Editing a nanobody against a PPC domain protein

The starting design is a 121-residue nanobody that rests its three binding loops, CDR1 to CDR3, against a PPC domain-containing protein from the Terrabacteria group. All the structures and outcomes here come from computation, and none has been measured.

The target sequence, which may be one domain of the protein, is: MEYSTIDGTHYLRVAKGESVPQAIIELCRREHVGAAQITGIGACSEATISTWIAERADFTDHTVNGTLEMVALTGNITRNAEGEPHLHAHAVFSYLDAAGRPALIAGHVKDITIGYTGEIVIRPAGETIGRKWDDAAGIDVWDLPHSTTVDLR

The starting nanobody is: QVQLVETGGGLVQPGGSLRLSCAASGFTFGIFLTGWARQVPGKGLEWVSYILGNGDIYYQDSVKGRFTISRDNAKSTVYLQMNSLKPEDTAVYYCATKTNVGDETNLETSWGQGTQVTVSS

Here is the predicted structure of the unmutated complex.
């Protein structure tokens, strides 16, 4: 991978055969990113996403191999309870199915392998956002510093 | 700890009705997926119906129009009204909830003890 920092923003190029999540996490370790916005595009050889399957009442991982356009990658960086960078990202991919028809797959990103180039922008917040268990939400949520709480209901 | 207690099972004739109840405790009720799965003889476990935290409801195609799921958040209870029962509905019915563990795509399932529903003439 190769990156440059320009006016506090990181521009990351992910090379053929490299993992997008791994490259983002490595950059965040090297640059001590405690919170960030993530966006990107690229051309991939493999993508693994999680999708909700209603009849299973669960998420199922789906892996697609081939020539994929990463049409959109969006997400954020936070720090987990161990203080390590945590990537939460969703993406959309276009490809041709086994019958040669145009298809889309989208969802929560587990892994992405670059087939040509990945072009990722990482915009740090300048502070750390943690993650914490929230009983009301039933998941880990952002642990916001200096937070303002508003009751919309 | 999560506890789920089912009641309302029994023997019923085809075309009959039963109402299953599940009393829940040990978690924040109304936020997590809660509902009903069944173990049909000779088949694996299958989801019948559930309510998501946002109120969205799932029904298996074979029970749509016959079964109605509901919940009472004040009583921490989920119900399954089963109408027009068929012999194919014969199963052990389990109340279940799915809670997240860390990541929003990592789920843990907690099960009740089950209640037998038998539809036979």
């Amino acid at each position: 991978m190769e990156y440059s920092t320009i006016d506090g923003t990181h521009y990351l190029r992910v090379a053929k055969g490299e993992s997008v999540p791994q490259a983002i996490i490595e950059l965040c370790r090297r640059e001590h990113v405690g919170a960030a916005q993530i966006t990107g595009i690229g051309a991939c050889s493999e993508a693994t996403i999680s999708t909700w399957i209603a009849e299973r009442a669960d998420f199922t991982d789906h892996t697609v191999n081939g020539t994929l356009e990463m049409v959109a990658l969006t997400g954020n960086i936070t720090r987990n309870a161990e203080g390590e960078p945590h990537l939460h990202a969703h993406a959309v991919f276009s490809y041709l199915d086994a019958a040669g028809r145009p298809a889309l797959i989208a969802g929560h990103v587990k892994d992405i392998t670059i087939g040509y180039t990945g072009e990722i922008v990482i915009r740090p917040a300048g502070e750390t956002i943690g993650r914490k268990w929230d009983d009301a939400a039933g998941i880990d949520v952002w642990d916001l510093p200096h937070s303002t709480t508003v009751d919309l209901r | 700890q999560v506890q789920l207690v089912e009641t309302g099972g029994g023997l019923v004739q085809p075309g009959g009705s039963l109402r299953l109840s599940c009393a829940a405790s040990g978690f924040t009720f109304g936020i997590f997926l809660t509902g009903w799965a069944r173990q049909v003889p000779g088949k694996g476990l299958e989801w019948v119906s559930y309510i998501l935290g946002n109120g969205d409801i799932y029904y298996q195609d074979s029970v749509k129009g016959r079964f109605t799921i509901s919940r009472d958040n004040a009583k921490s209870t989920v119900y399954l009204q089963m109408n027009s029962l068929k012999p194919e509905d014969t199963a052990v019915y389990y109340c279940a909830t799915k809670t997240n563990v860390g990541d929003e795509t990592n789920l843990e399932t907690s099960w009740g003890q089950g209640t037998q529903v038998t539809v036979s003439s």

Numbering runs sequentially along each chain, without an antibody scheme. Binder residues L33, Y50 and L107 gather around the target's W52, while binder W47, Y58 and K98 line the neighbouring target stretch from A54 to D58. CDR3 also reaches the target's F59, H88, H108 and K110, and binder F32 and N100 meet target G138 and I139 respectively. Each candidate is made from the best design so far, the baseline, and compared with it.

The first candidate carries Y58R and T105P, and it ranks worse. In the baseline, binder Y58 lies against target A54 and E55, while binder T105 touches target S50, F59 and H108 and hydrogen bonds to K110. Proline has no hydroxyl for that bond and may distort CDR3, but the candidate cannot be placed reliably on the target, and either edit could be responsible.

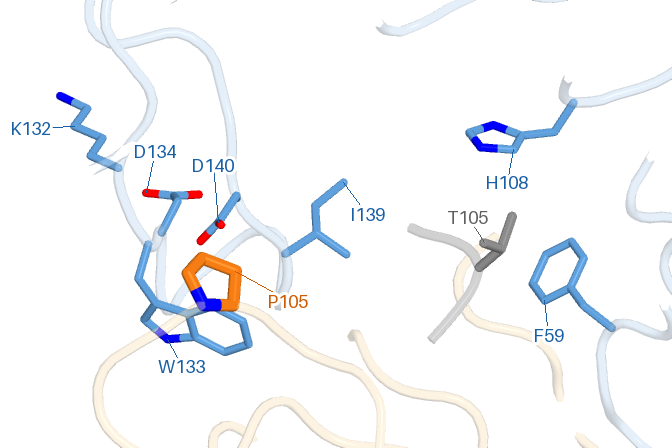
T105P is overlaid on the earlier pose near target F59, H108 and I139, with the old side chain in gray, the new one in orange and target residues in blue. These views use one predicted model apiece and draw its polar contacts as dashes; the text follows the consensus of the predictions, so the two can differ.

N100R, in CDR3, is predicted to be strongly beneficial. The asparagine rests on target I139, whereas the arginine only grazes I139 and D140, so its own contacts do not explain the gain. Elsewhere, binder F32 picks up target W52 and F59, and binder D103 gains a hydrogen bond to target H108, which suggests that the interface settles differently. This candidate becomes the baseline.

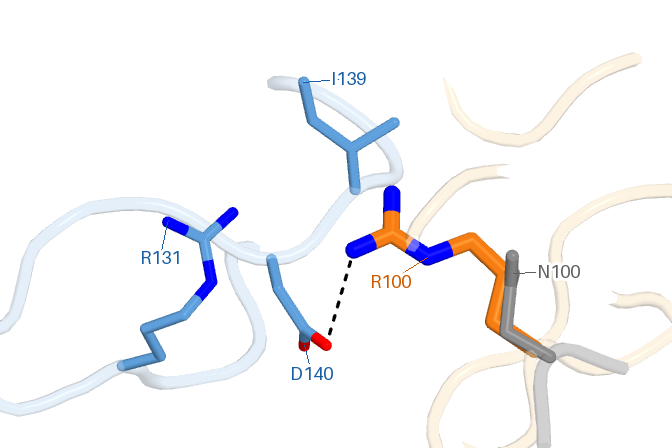
N100R is shown near target R131, I139 and D140, with the old binder overlaid on the new pose.

Next comes K98V, which ranks far worse. The binder's lysine lies along target A57 and hydrogen bonds to its backbone. Valine is shorter and has no side-chain donor, so losing that attachment is a plausible cause, though there is no dependable model of the new complex to check. K98 stays.

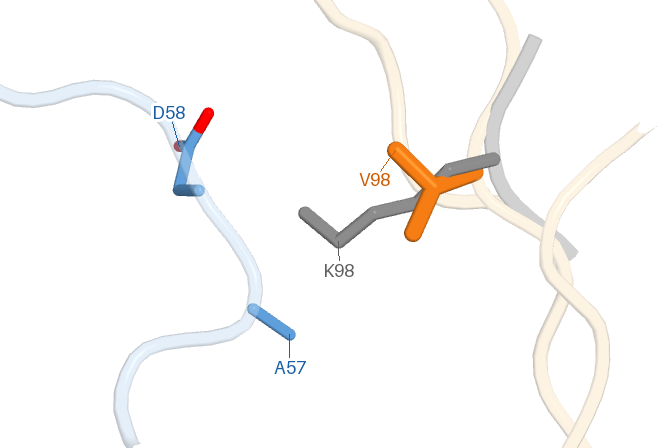
K98V is overlaid on the earlier pose beside target A57 and D58.

Together, F32Y, L33R and Y58F are predicted to be very damaging. In the baseline's CDR1, F32 contacts target W52, F59 and I139, and L33 also leans on W52. Adding a hydroxyl and a charge may suit this greasy patch poorly, while Y58F removes a hydroxyl from the ring beside target A54 and E55. The candidate's placement is uncertain, so the blame cannot be divided.

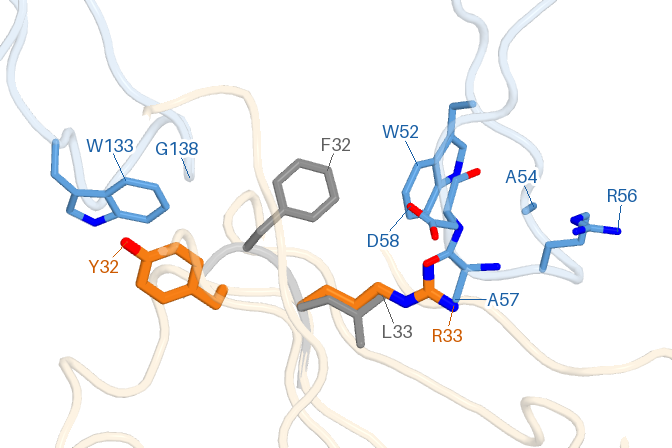
F32Y and L33R are overlaid on the earlier pose near target W52, A57, W133 and G138.

The CDR1 pair F29S and G30R is predicted to be helpful. Binder position 29 makes no consistent target contact before or after. At position 30, glycine merely brushes target W133, but arginine lies against that ring and forms a salt bridge with target D140. Binder R100 now reaches W133 too. A long, positive side chain suits an aromatic ring with an acid nearby, making G30R the likelier contributor, although it is not tested alone. Both edits enter the baseline.

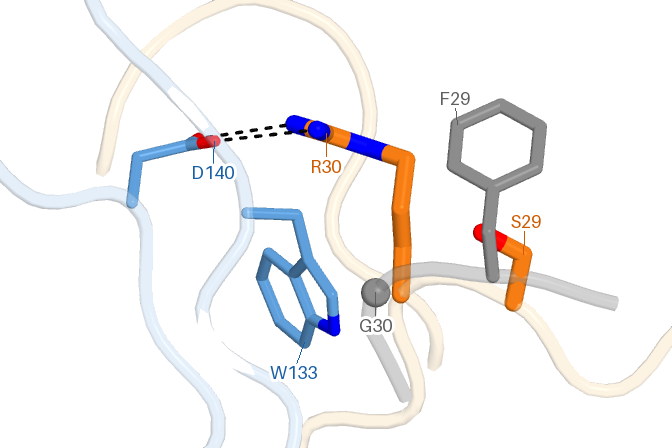
G30R and F29S are shown with target W133 and D140.

With L33Y and Y58F, the design ranks far worse. The new tyrosine keeps the contact with target W52 and adds A57, including a hydrogen bond to its backbone, and binder F58 still touches target A54 and E55. However, binder K98 no longer rests on A57, and binder L107 loses W52. The larger ring may be crowding its neighbours, so a new hydrogen bond need not mean a better interface.

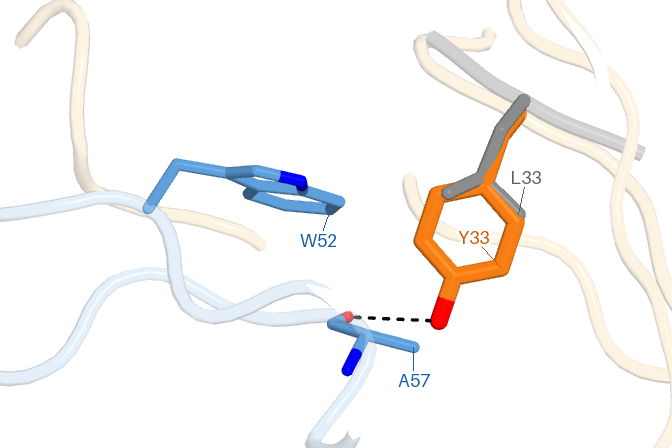
L33Y is shown beside target W52 and A57.

The combination of L33V, Y58F and E104T is predicted to be harmful. Binder V33 still reaches target W52, and binder F58 keeps target A54 but not E55. The larger change is in CDR3, where E104 sits among target H86, H88 and H108, hydrogen bonding to H86 and pairing with target R131. Threonine holds none of these steadily. Binder D103 gains target H86 but gives up a salt bridge to K110. Removing an acid from this polar patch may be part of the cost.

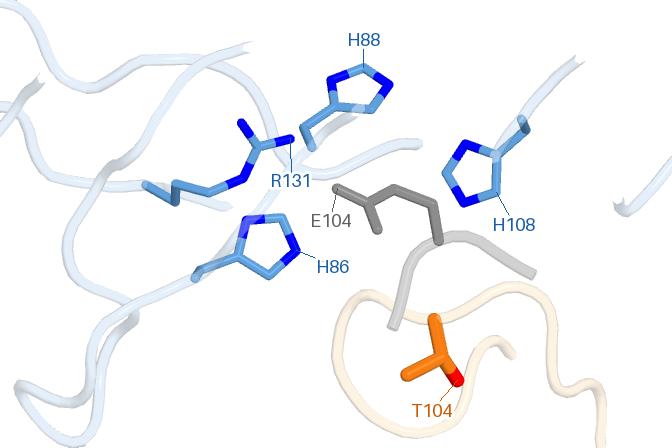
E104T is shown with target H86, H88, H108 and R131.

A candidate with R30V and Y50V ranks far worse. Binder V30 keeps target W133 but cannot pair with D140. In CDR2, Y50 covers target W52 and A57 and hydrogen bonds to the backbone of A54, whereas valine scarcely reaches A57. Binder R100 also loses W133, and binder L107 loses W52. Both edits remove interactions, and both may matter.

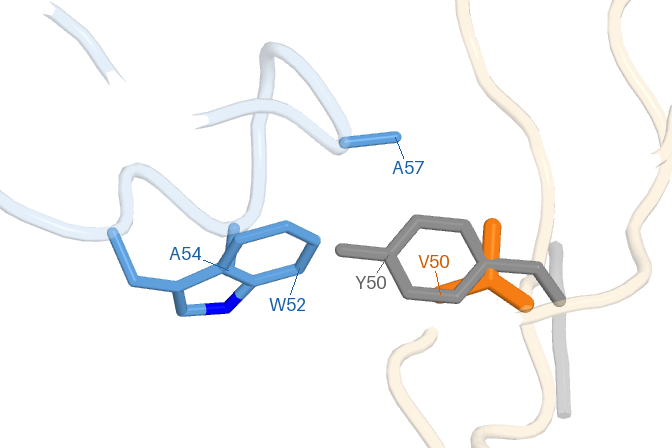
Y50V is shown with target W52, A54 and A57.

Making F32L, L52F and E104D at once is predicted to be advantageous. Binder position 52 goes from a glancing touch to real packing against the target's W52, as suits a larger aromatic side chain. Binder L32 keeps that tryptophan and trades target F59 and I139 for G138. Binder D104 stays acidic but replaces the glutamate's wider network with a hydrogen bond to target H108.

Around these edits, binder N54 settles against target A136 with a hydrogen bond between their backbones, and binder R100 gains target F59. Binder Y58 loses target E55, and binder D103 loses its salt bridge to target K110. The gains apparently outweigh the losses, though no single edit can be credited. All three are carried forward.

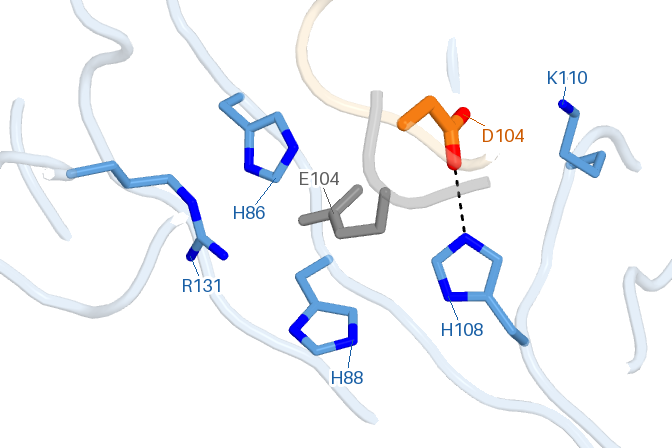
E104D is shown with target H86, H88, H108, K110 and R131.

The set Y50W, D103R and L107R is predicted to be highly deleterious. It enlarges the binder's ring beside target W52 and A57, reverses the charge of a residue bonded to target N80 and H86, and puts a charge where leucine fits against target W52, D58 and F59. Any of these could disrupt the fit, and no reliable bound arrangement emerges to tell them apart.

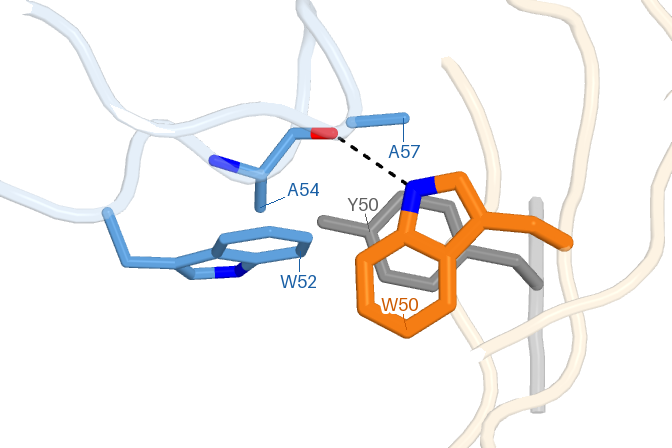
Y50W is shown with target W52, A54 and A57.

On its own, Y50M ranks far worse. Methionine keeps target A57 but loses both the packing on W52 and the hydrogen bond to the A54 backbone. In CDR3, D103 and D104 also lose their respective hydrogen bonds to target N80 and H108. This single edit suggests that being hydrophobic is not enough here, and that tyrosine's flat ring, its hydroxyl or both are needed.

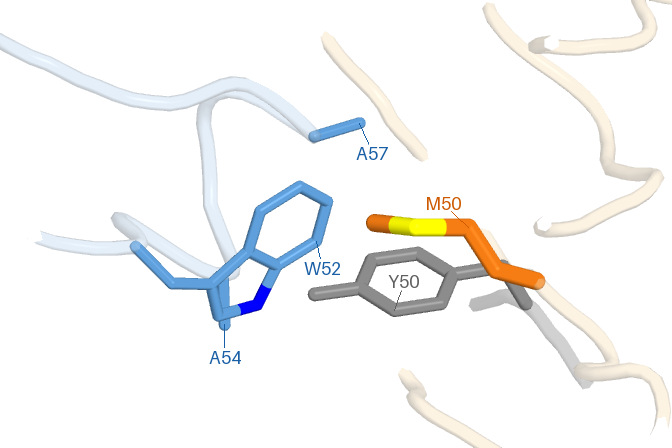
Y50M is shown beside target W52, A54 and A57.

For L33M, T105D and L107V, the predicted effect is very harmful. Binder M33 leaves target W52 and only skims A57, and binder V107 retains target F59 but not W52 or D58. Binder D105 swaps threonine's hydrogen bonds to target S50 and K110 for one to H108, and binder K98 loses its salt bridge to D58. New contacts, including a hydrogen bond from binder Y50 to W52, do not seem to make up for the thinner packing around that ring.

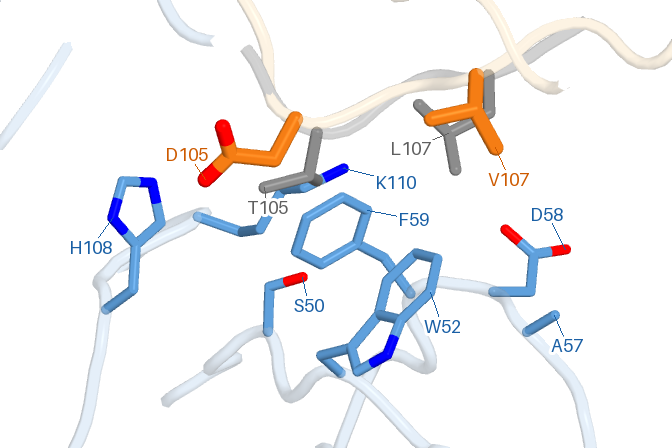
T105D and L107V are shown with target S50, W52, D58, F59, H108 and K110.

Pairing R30N with L107V gives a design that ranks far worse. The neutral asparagine touches target W133 without the salt bridge to D140, and the valine again reaches only target F59, probably because it is too short to span the patch. Binder D104 gains bonds to target H86 and R131, but they do not rescue the candidate.

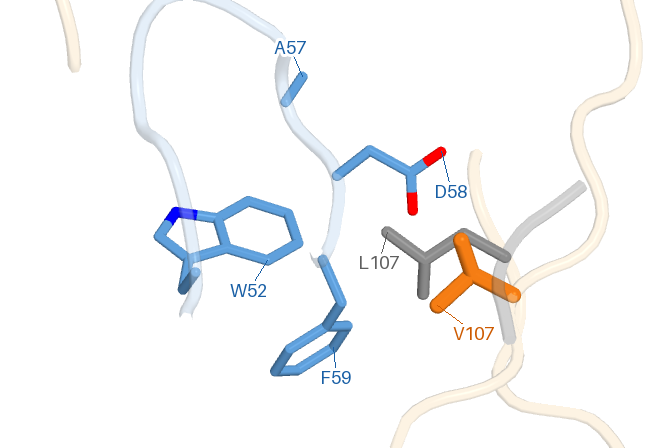
L107V is shown with target W52, A57, D58 and F59.

R30G with D104Y is predicted to be severely damaging. The tyrosine looks well accommodated, contacting target F59 and hydrogen bonding to H88 and H108. Glycine, however, gives up the salt bridge to target D140 and most of the contact with W133, and binder D103 loses its bond to target N80. The missing arginine is a plausible cause, but the tyrosine's own effect remains unknown.

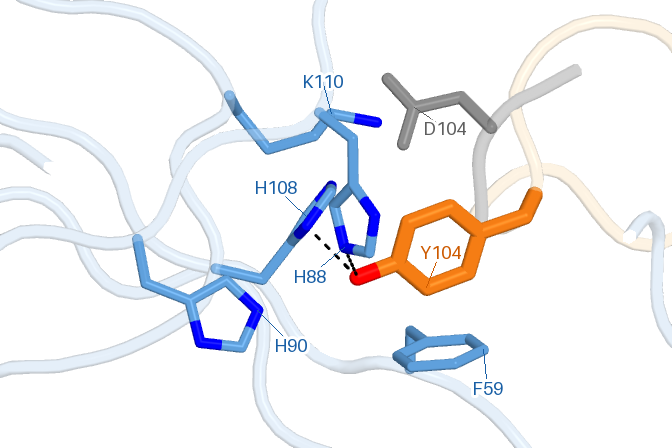
D104Y is shown with target F59, H88, H90, H108 and K110.

The candidate carrying F52M and L107F ranks far worse. Binder M52 still meets target W52, while binder F107 keeps target F59 and loses W52 and D58. Binder L32 also comes away from target G138, although binder R100 gains a salt bridge to target D140. Since phenylalanine loses the same contacts as the smaller valine, position 107 seems to depend on leucine's shape.

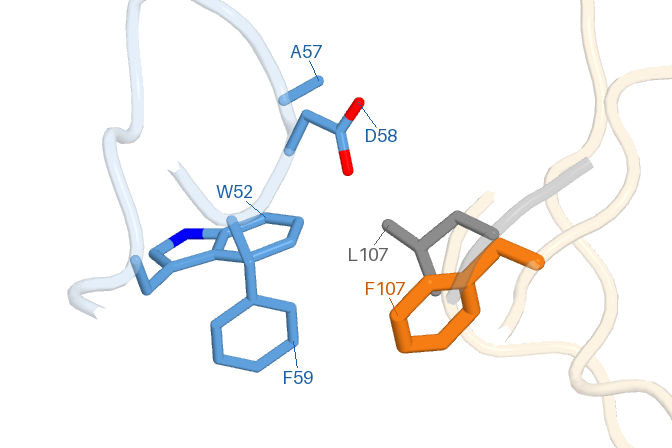
L107F is shown beside target W52, A57, D58 and F59.

R100V alone is predicted to be deleterious. In this baseline, the binder's arginine stretches across target F59, W133 and I139 and hydrogen bonds to the backbone of G138. Valine retains only W133, and binder N54 shifts from target A136 to A137, losing its backbone bond. Arginine's reach probably helps hold this side of the interface together, and R100 stays.

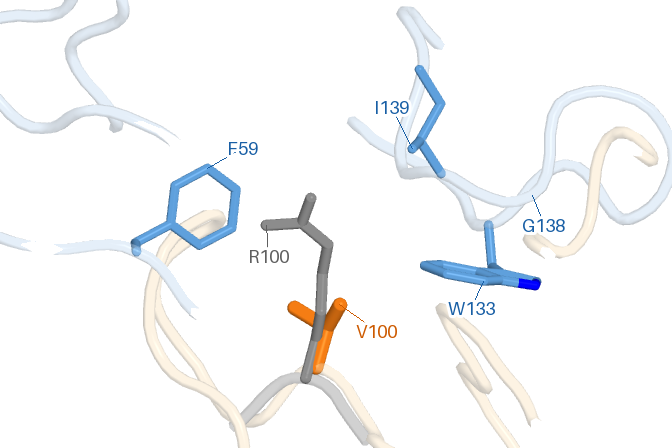
R100V is shown with target F59, W133, G138 and I139.

The best design overall carries F29S, G30R, F32L, L52F, N100R and E104D. It ranks far better than the start, and its interface is predicted with confidence. Its sequence is: QVQLVETGGGLVQPGGSLRLSCAASGFTSRILLTGWARQVPGKGLEWVSYIFGNGDIYYQDSVKGRFTISRDNAKSTVYLQMNSLKPEDTAVYYCATKTRVGDDTNLETSWGQGTQVTVSS

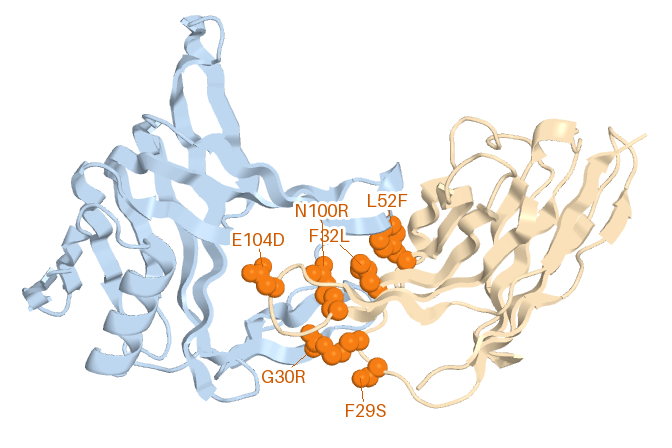
The whole final complex is shown with the target in pale blue, the binder in pale orange and the side chains that differ from the start as orange spheres.

Against this target, the predictions favor a closely fitted, largely hydrophobic collar around target W52, formed by binder L32, L33, Y50, F52 and L107. The evidence is clearest for tyrosine at 50, which supplies both a ring and a hydrogen bond. Leucine appears preferred at 33 and 107, though their replacements always come with other edits. Beside the collar, binder W47 and K98 bond to the target backbone at R56 and A57, with K98 also pairing with target D58, and binder Y58 rests on target A54.

Near target W133, the predictions favor arginines at binder positions 30 and 100, the first pairing with target D140 and the second spanning target F59 to I139. Along CDR3, they favor small acidic or polar side chains, with D103, D104 and T105 hydrogen bonding among target N80, H86, H108, S50 and K110. They argue against shortening binder R30, K98 or R100, against replacing binder Y50, and, less directly, against adding charge or bulk at binder positions 33 and 107, even when a new contact comes with it.